User: How does an antibody bind a surface where acidic side chains sit right beside exposed hydrophobic ones? That is the problem at this largely helical site on an MBL fold metallo-hydrolase from Enterobacteriaceae.

The target sequence is: MTKATFTGCQFINNGIGIVASGDVQLEAHDTLFQGNGKAVLIDSGIPEELAPLFKEGVDINKVRQLIEETRHTPEPQPEKIAQKLWKSGLSSWIANGANTVTVATAIIEFVKFLAR

The starting antibody Fv is: VH: QVQLQQSGPRLVRPSQTLSLTCAISGDSINTMFQDWSWIRQSPSRGLEWLGRTIYIGVFNNDYAVSVKSRITVNPDTSRNQFTLQLNSVTPEDTALYYCARRDLPFEGGAFDYWGQGTLVTVSS VL: QSALTQPASVSGSPGQSITISCTGTSSNIGSSNRVSWYQQHPDKAPKVLLYDVSKRPSGVSSRFSGSKSGNTASLTISGLQAEDQADYHCSSYAKGRQIVFGGGTKLTVL

Co-folded model of the target and the binder:
Amino acid sequence: MTKATFTGCQFINNGIGIVASGDVQLEAHDTLFQGNGKAVLIDSGIPEELAPLFKEGVDINKVRQLIEETRHTPEPQPEKIAQKLWKSGLSSWIANGANTVTVATAIIEFVKFLAR
Amino acid sequence: QVQLQQSGPRLVRPSQTLSLTCAISGDSINTMFQDWSWIRQSPSRGLEWLGRTIYIGVFNNDYAVSVKSRITVNPDTSRNQFTLQLNSVTPEDTALYYCARRDLPFEGGAFDYWGQGTLVTVSS
Amino acid sequence: QSALTQPASVSGSPGQSITISCTGTSSNIGSSNRVSWYQQHPDKAPKVLLYDVSKRPSGVSSRFSGSKSGNTASLTISGLQAEDQADYHCSSYAKGRQIVFGGGTKLTVL
Repeated sequence: MTKATFTGCQFINNGIGIVASGDVQLEAHDTLFQGNGKAVLIDSGIPEELAPLFKEGVDINKVRQLIEETRHTPEPQPEKIAQKLWKSGLSSWIANGANTVTVATAIIEFVKFLAR
Repeated sequence: QVQLQQSGPRLVRPSQTLSLTCAISGDSINTMFQDWSWIRQSPSRGLEWLGRTIYIGVFNNDYAVSVKSRITVNPDTSRNQFTLQLNSVTPEDTALYYCARRDLPFEGGAFDYWGQGTLVTVSS
Repeated sequence: QSALTQPASVSGSPGQSITISCTGTSSNIGSSNRVSWYQQHPDKAPKVLLYDVSKRPSGVSSRFSGSKSGNTASLTISGLQAEDQADYHCSSYAKGRQIVFGGGTKLTVL
């Protein structure tokens, strides 16, 4: 779980003041939200494009963490990402007839689209 | 470049299965995150998305709620094509049927290539 | 019973600007920027004009622009020309891995 704390901040005239994704605990102290379309948006889901690869009830934060780690890995290799799926316990939560290499490849391709 | 060529019967009797084929050239059906959809058009309902197959490391199918009990979309990698099967048709399924590709970037995409259309009449 | 509501028809004179609205819900247009617009001339397949609310594919005139506010997307055609006379369709991704279309708008250029 990631914790983010804002103290004495101002979020003024934004479309969305704070965007948080994954398993995040937010704290705001002495912080002004004024004129925003939304003060806070929390997105705790798996990207819809990847969701069918996982069983219902999978640890969302582990999935999102693996995606984020892959984004910061130069030239990610499917076999290495598949090992991470196995070591993290995510491999038992793979659905839809996929395997760890298939899921790893899909994550790598998803990350490529994010970088475009 | 990318071309979608449709084939299949134009007349289907009520209670039978409507089957259409869309052959792909200039692209591969198992390209990651490509959406291969069936869409129909009628004067009373306009454009109506029916369903898709999409490759995400495996083929995943999604169907419109209105037809999901009767529809199957089948990818065929060996022939580079995909099919529509719509079971138990009625005259209300009479429409102009299109296959279409949607490039599915995660910022959004559009149906950028369409087949030529097949007018299917459901009538006795 | 289209999931997205468009006016049935709009009209304008050459050189004018017109706007076509497309209204949905928080579960489709309101949930993401996955909104697209299509132009369809008689007896032809639809042709994409805009995707991701406002982005134009290569080869589409800058006279076509798009925007979104809340649950309503808009297509604006500036400098209206005779060849713009066509049907216009909006489309959106919807929660539950659905894709929905508007009922279509017939544009007449007078």

Reply: It has to cover the nonpolar patches without leaving the carboxylates deprived of both water and partners. Every effect on binding described here is estimated from computed structures, and none has been tested by experiment.

Antibody residues carry HC or LC for the heavy or light chain, and numbering runs sequentially along each chain, without an antibody scheme. At the start, HC F33 lies against target L50, E109, F110 and F113, HC I56 covers target P52 and L53, and LC R34 forms a salt bridge with target E49. Each mutant is compared with the template, the best design up to that point.

User: What does HC P105W do in CDR-H3?

Reply: It ranks worse than the starting design. The proline only grazes target F113, and with tryptophan there is no reliable pose to inspect. The large indole may not fit, or the loop may depend on proline's rigid backbone. The proline stays.

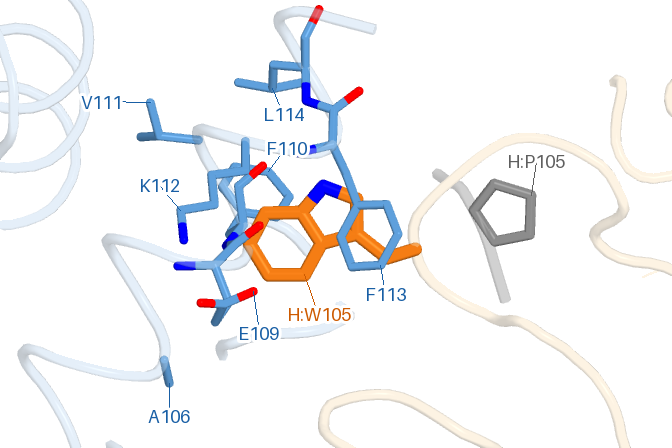
HC P105W is laid onto the template's pose near target E109, F110 and F113, with the old side chain gray, the new one orange and target residues blue. Only one of the repeated predictions is pictured each time, with dashes for its possible hydrogen bonds; the text follows the consensus of the predictions, so the two can differ.

User: And HC F33L in CDR-H1?

Reply: That mutant ranks far worse. Phenylalanine reaches across target L50, E109, F110 and F113, whereas the leucine version cannot be placed with confidence. Leucine is still hydrophobic, so the patch probably calls for the breadth of a flat ring that can meet the target's own aromatics.

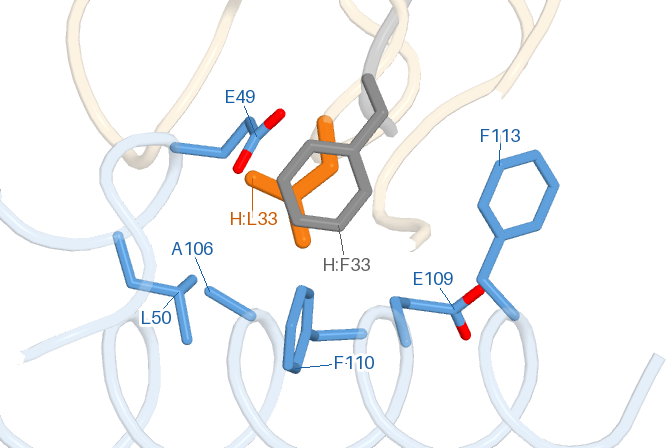
HC F33L is shown among target L50, E109, F110 and F113.

User: How does HC G57L in CDR-H2 fare?

Reply: It ranks far better and becomes the template. Glycine hardly reaches target T102, but leucine rests against T102, T105 and A106. The methyl groups of threonine and alanine offer a shallow nonpolar surface, and covering it plausibly explains the gain. The pose also shifts, and HC P105 now meets target E49, so the benefit may not be wholly local.

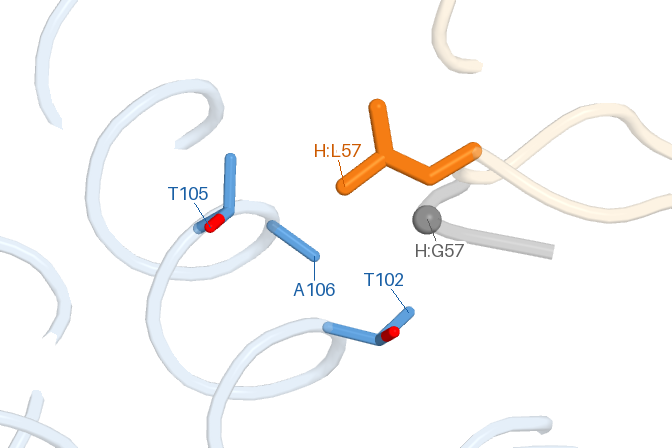
HC G57L appears beside target T102, T105 and A106.

User: With HC L57 in place, what about its neighbor, HC I56N?

Reply: The ranking is about the same, so the template keeps isoleucine. Asparagine gives up the contact with target P52, holds on to L53 and hydrogen bonds to the E49 backbone. Meanwhile HC I54 settles against target P52, and HC P105 leaves target E49. These gains and losses seem to cancel, suggesting that a polar group is acceptable here when it has a partner.

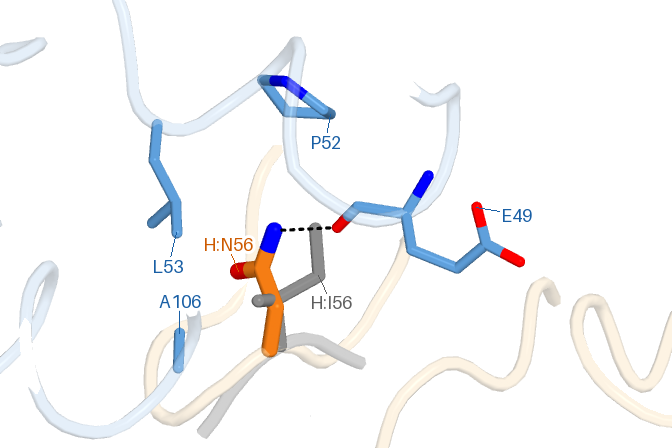
HC I56N is drawn with target E49, P52 and L53.

User: What happens with HC I54Y in the same loop?

Reply: It ranks far worse. Isoleucine only brushes target P52, and the tyrosine mutant has no dependable pose, so the contacts do not explain the drop. One possibility is that the bulky ring crowds the interface or disturbs CDR-H2.

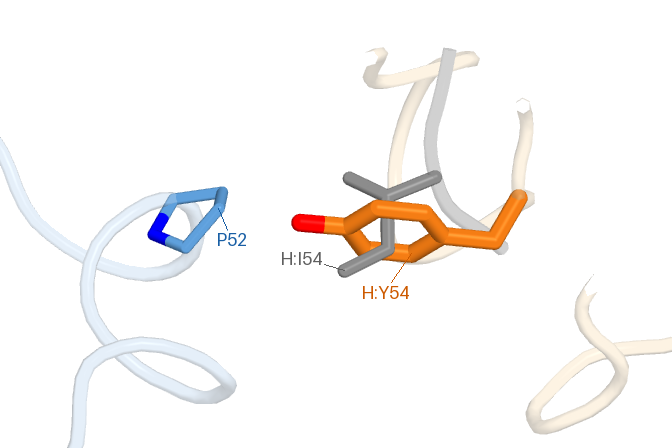
HC I54Y is shown next to target P52.

User: Back at the earlier position, how does HC I56L compare?

Reply: Leucine ranks worse, although it touches target P52 and L53 just as isoleucine does. The differences lie elsewhere. HC L57 loses target A106 while HC M32 picks it up, and target E48 loses a salt bridge with HC R52 along with its unfavorable closeness to HC D35. Since asparagine is tolerated here, hydrophobicity is unlikely to be the deciding factor. Leucine's particular shape may nudge its neighbors out of position.

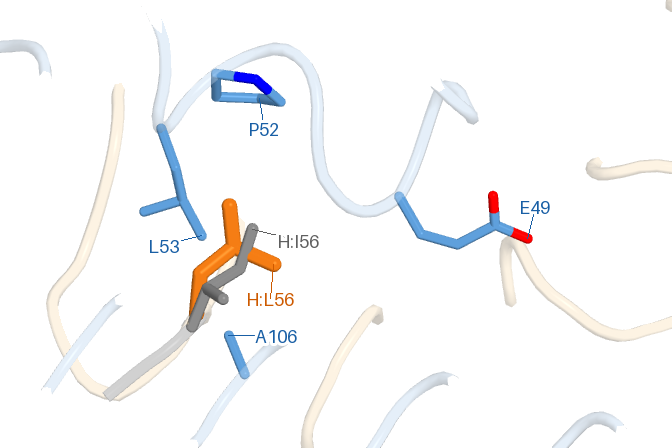
HC I56L is displayed with target P52, L53 and A106.

User: On the light chain, what is the effect of LC R34S?

Reply: The mutant ranks far worse. In the current template, this CDR-L1 arginine lies along target E48 and forms salt bridges with E48 and E49. With serine, the binding mode becomes uncertain. A short, neutral side chain presumably can neither reach the glutamates nor offset their charge.

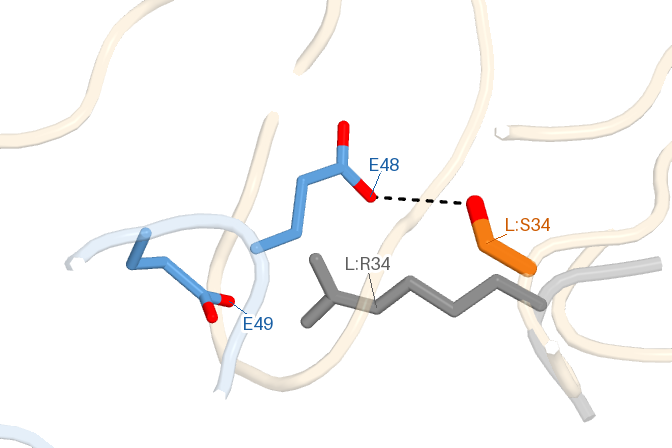
LC R34S is shown with target E48 and E49.

User: And the charge reversal HC R102E in CDR-H3?

Reply: This also ranks far worse. The arginine forms a salt bridge with target E48, and no trustworthy pose emerges once it becomes glutamate. The likely cause is that attraction turns into repulsion, in a region where HC D35 already brings negative charge close to target E48.

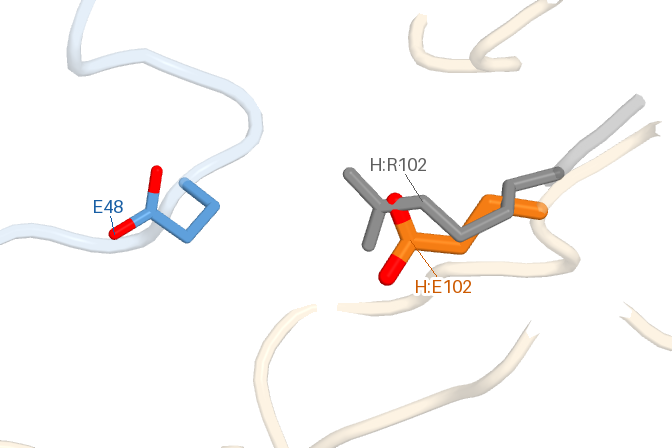
HC R102E appears beside target E48.

User: How does HC F33V do?

Reply: It ranks far worse than the template. The phenylalanine now spans target E49, L50, E109, F110 and F113, while the valine mutant yields no clear pose. Valine is shorter still than leucine, and together these mutants suggest that a smaller aliphatic group cannot fill the space the ring occupies.

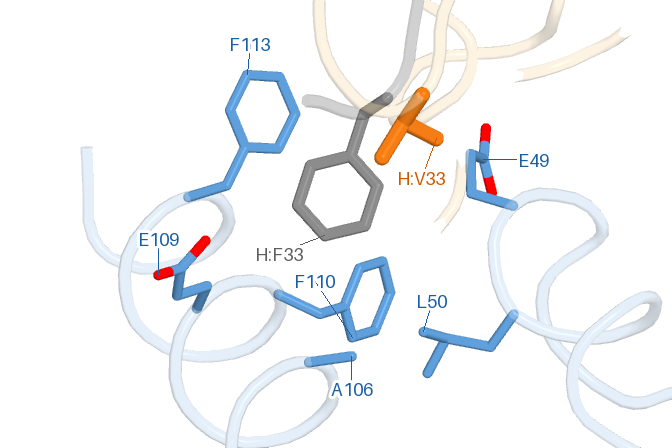
HC F33V is drawn among target E49, L50, E109, F110 and F113.

User: What about a neutral replacement, HC R102T?

Reply: Threonine ranks far worse too. It cannot reproduce the arginine's salt bridge to target E48, and the complex is again poorly defined. Repulsion alone therefore seems insufficient to explain HC R102E. What both mutants share is the loss of a long, positively charged side chain.

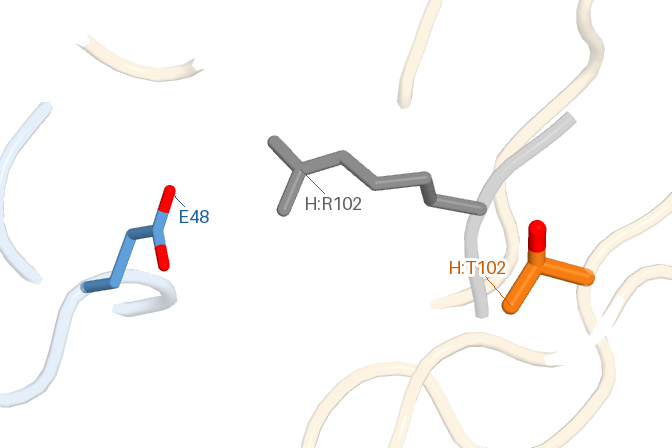
HC R102T is shown near target E48.

User: What does HC L104Y do, further along CDR-H3?

Reply: It ranks far worse. Leucine sits against target E48 and E49, probably using the nonpolar stems that glutamates have beneath their charged tips. The tyrosine mutant cannot be positioned reliably, and its longer, stiffer ring may not suit that space.

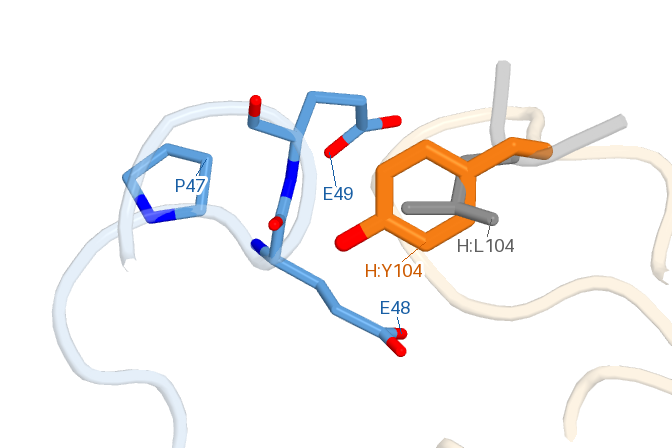
HC L104Y is laid onto the template's pose beside target P47, E48 and E49.

User: And LC S31T in CDR-L1?

Reply: The rank is essentially unchanged. Serine skims target D43 and S44, while threonine rests on S44 with a backbone hydrogen bond to it. HC M32 also gains contact with target A106. The added contacts bring no clear predicted advantage, perhaps because this position lies at the rim of the interface, and serine is retained.

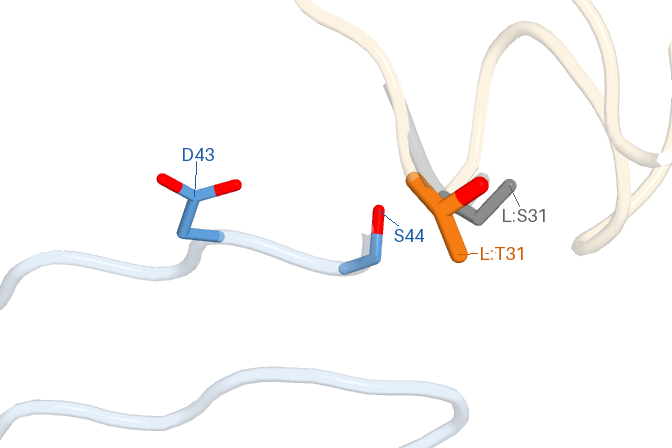
LC S31T is displayed with target D43 and S44.

User: How does HC N60S in CDR-H2 turn out?

Reply: It ranks better, so the template now carries HC G57L/N60S. Asparagine lies against target P52, which the smaller serine scarcely reaches, and HC M32 gains contact with target A106. The local contacts do not account for the improvement. The asparagine amide may be a poor match for the nonpolar proline ring, in which case removing it could help.

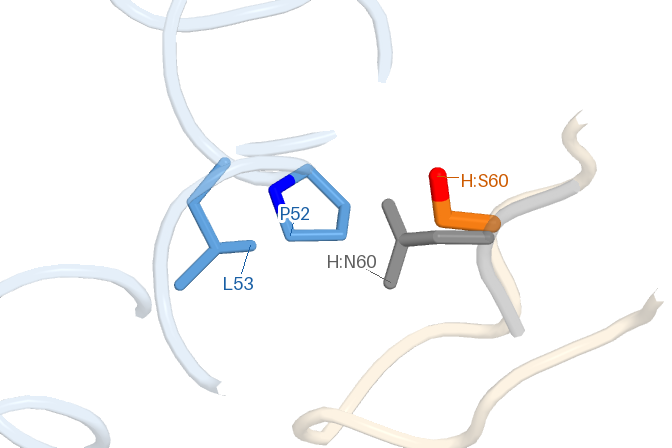
HC N60S is shown beside target P52 and L53.

User: On that template, what does LC S31A do?

Reply: It ranks about level and is not carried forward. Alanine, like serine, makes only glancing contact with target S44, while elsewhere HC F106 picks up target R116. With serine, threonine and alanine faring alike, the hydroxyl appears to matter little.

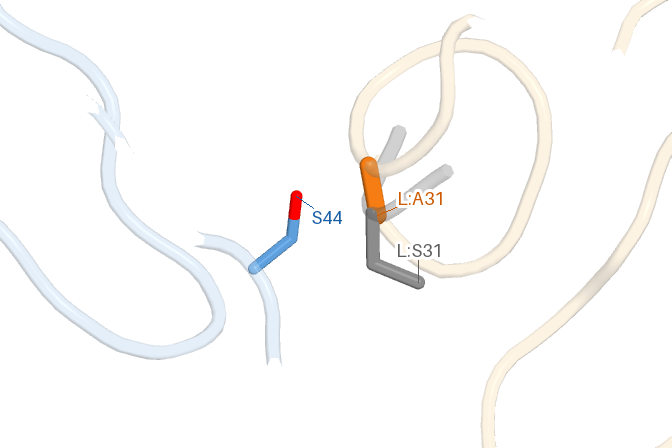
LC S31A appears next to target S44.

User: What about HC L104P?

Reply: Proline ranks far worse. The residue leaves target E48 and E49 for F113, and the loop's contacts rearrange. HC P105 loses target F113 and gains E48, while HC F106 gains a backbone hydrogen bond to target E49 and contact with L114. HC F33 loses target L50, and HC D35 is no longer close to target E48.

Proline's constrained backbone may reshape CDR-H3 in a way that the new contacts cannot repay. Taken with the tyrosine mutant, this suggests that leucine's size and shape suit the position.

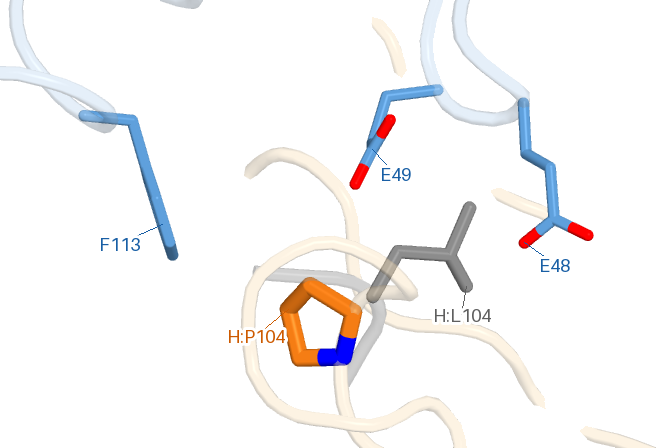
HC L104P is drawn with target E48, E49 and F113.

User: And HC S60F?

Reply: This mutant ranks better and becomes the template. Where serine is only just in reach of target P52, phenylalanine covers both P52 and L53, although HC M32 loses target A106. A nonpolar ring is a natural partner for proline and leucine. One reading of the whole series at this position is that a polar amide against the patch is costly, a small residue avoids that cost, and a hydrophobic ring adds useful packing.

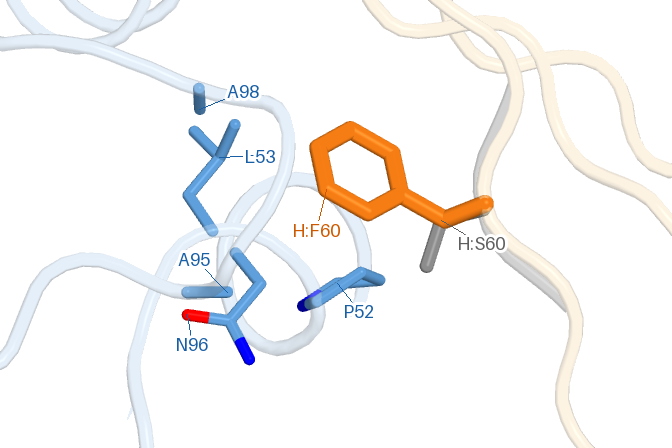
HC S60F is shown with target P52, L53, A95, N96 and A98.

User: Which design ranks best overall?

Reply: It is the starting Fv with HC G57L/N60F, which ranks far better than the start and has a confidently predicted interface.

Its sequence is: VH: QVQLQQSGPRLVRPSQTLSLTCAISGDSINTMFQDWSWIRQSPSRGLEWLGRTIYILVFFNDYAVSVKSRITVNPDTSRNQFTLQLNSVTPEDTALYYCARRDLPFEGGAFDYWGQGTLVTVSS VL: QSALTQPASVSGSPGQSITISCTGTSSNIGSSNRVSWYQQHPDKAPKVLLYDVSKRPSGVSSRFSGSKSGNTASLTISGLQAEDQADYHCSSYAKGRQIVFGGGTKLTVL

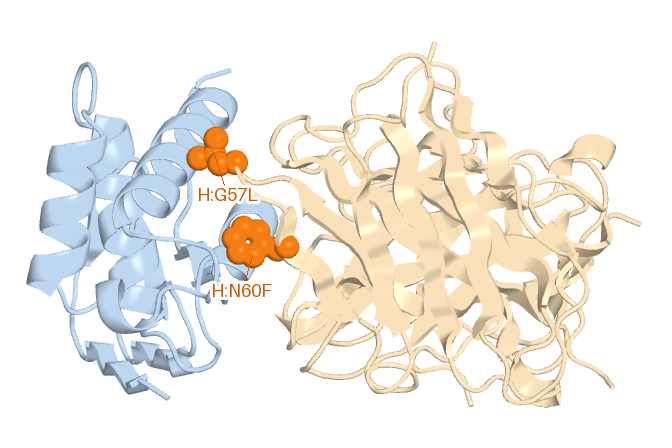
The whole final complex is shown with the target pale blue, the antibody pale orange and the side chains that differ from the start as orange spheres.

User: So what does this target want from a binder?

Reply: The predictions favor positive charge at the acidic patch and well-fitted hydrophobic groups around it. For target E48 and E49, that means arginines at HC 102 and LC 34, with leucine at HC 104. The nonpolar surfaces are best served by phenylalanine at HC 33 against target L50, F110 and F113, leucine at HC 57 against target T102, T105 and A106, and phenylalanine at HC 60 over target P52 and L53.

There is some freedom at LC 31, which accepts serine, threonine or alanine, and at HC 56, where isoleucine and asparagine both do better than leucine. The predictions disfavor removing either arginine, trading HC F33 for a smaller aliphatic residue, putting proline at HC 104, or introducing large aromatics at HC 54, 104 or 105.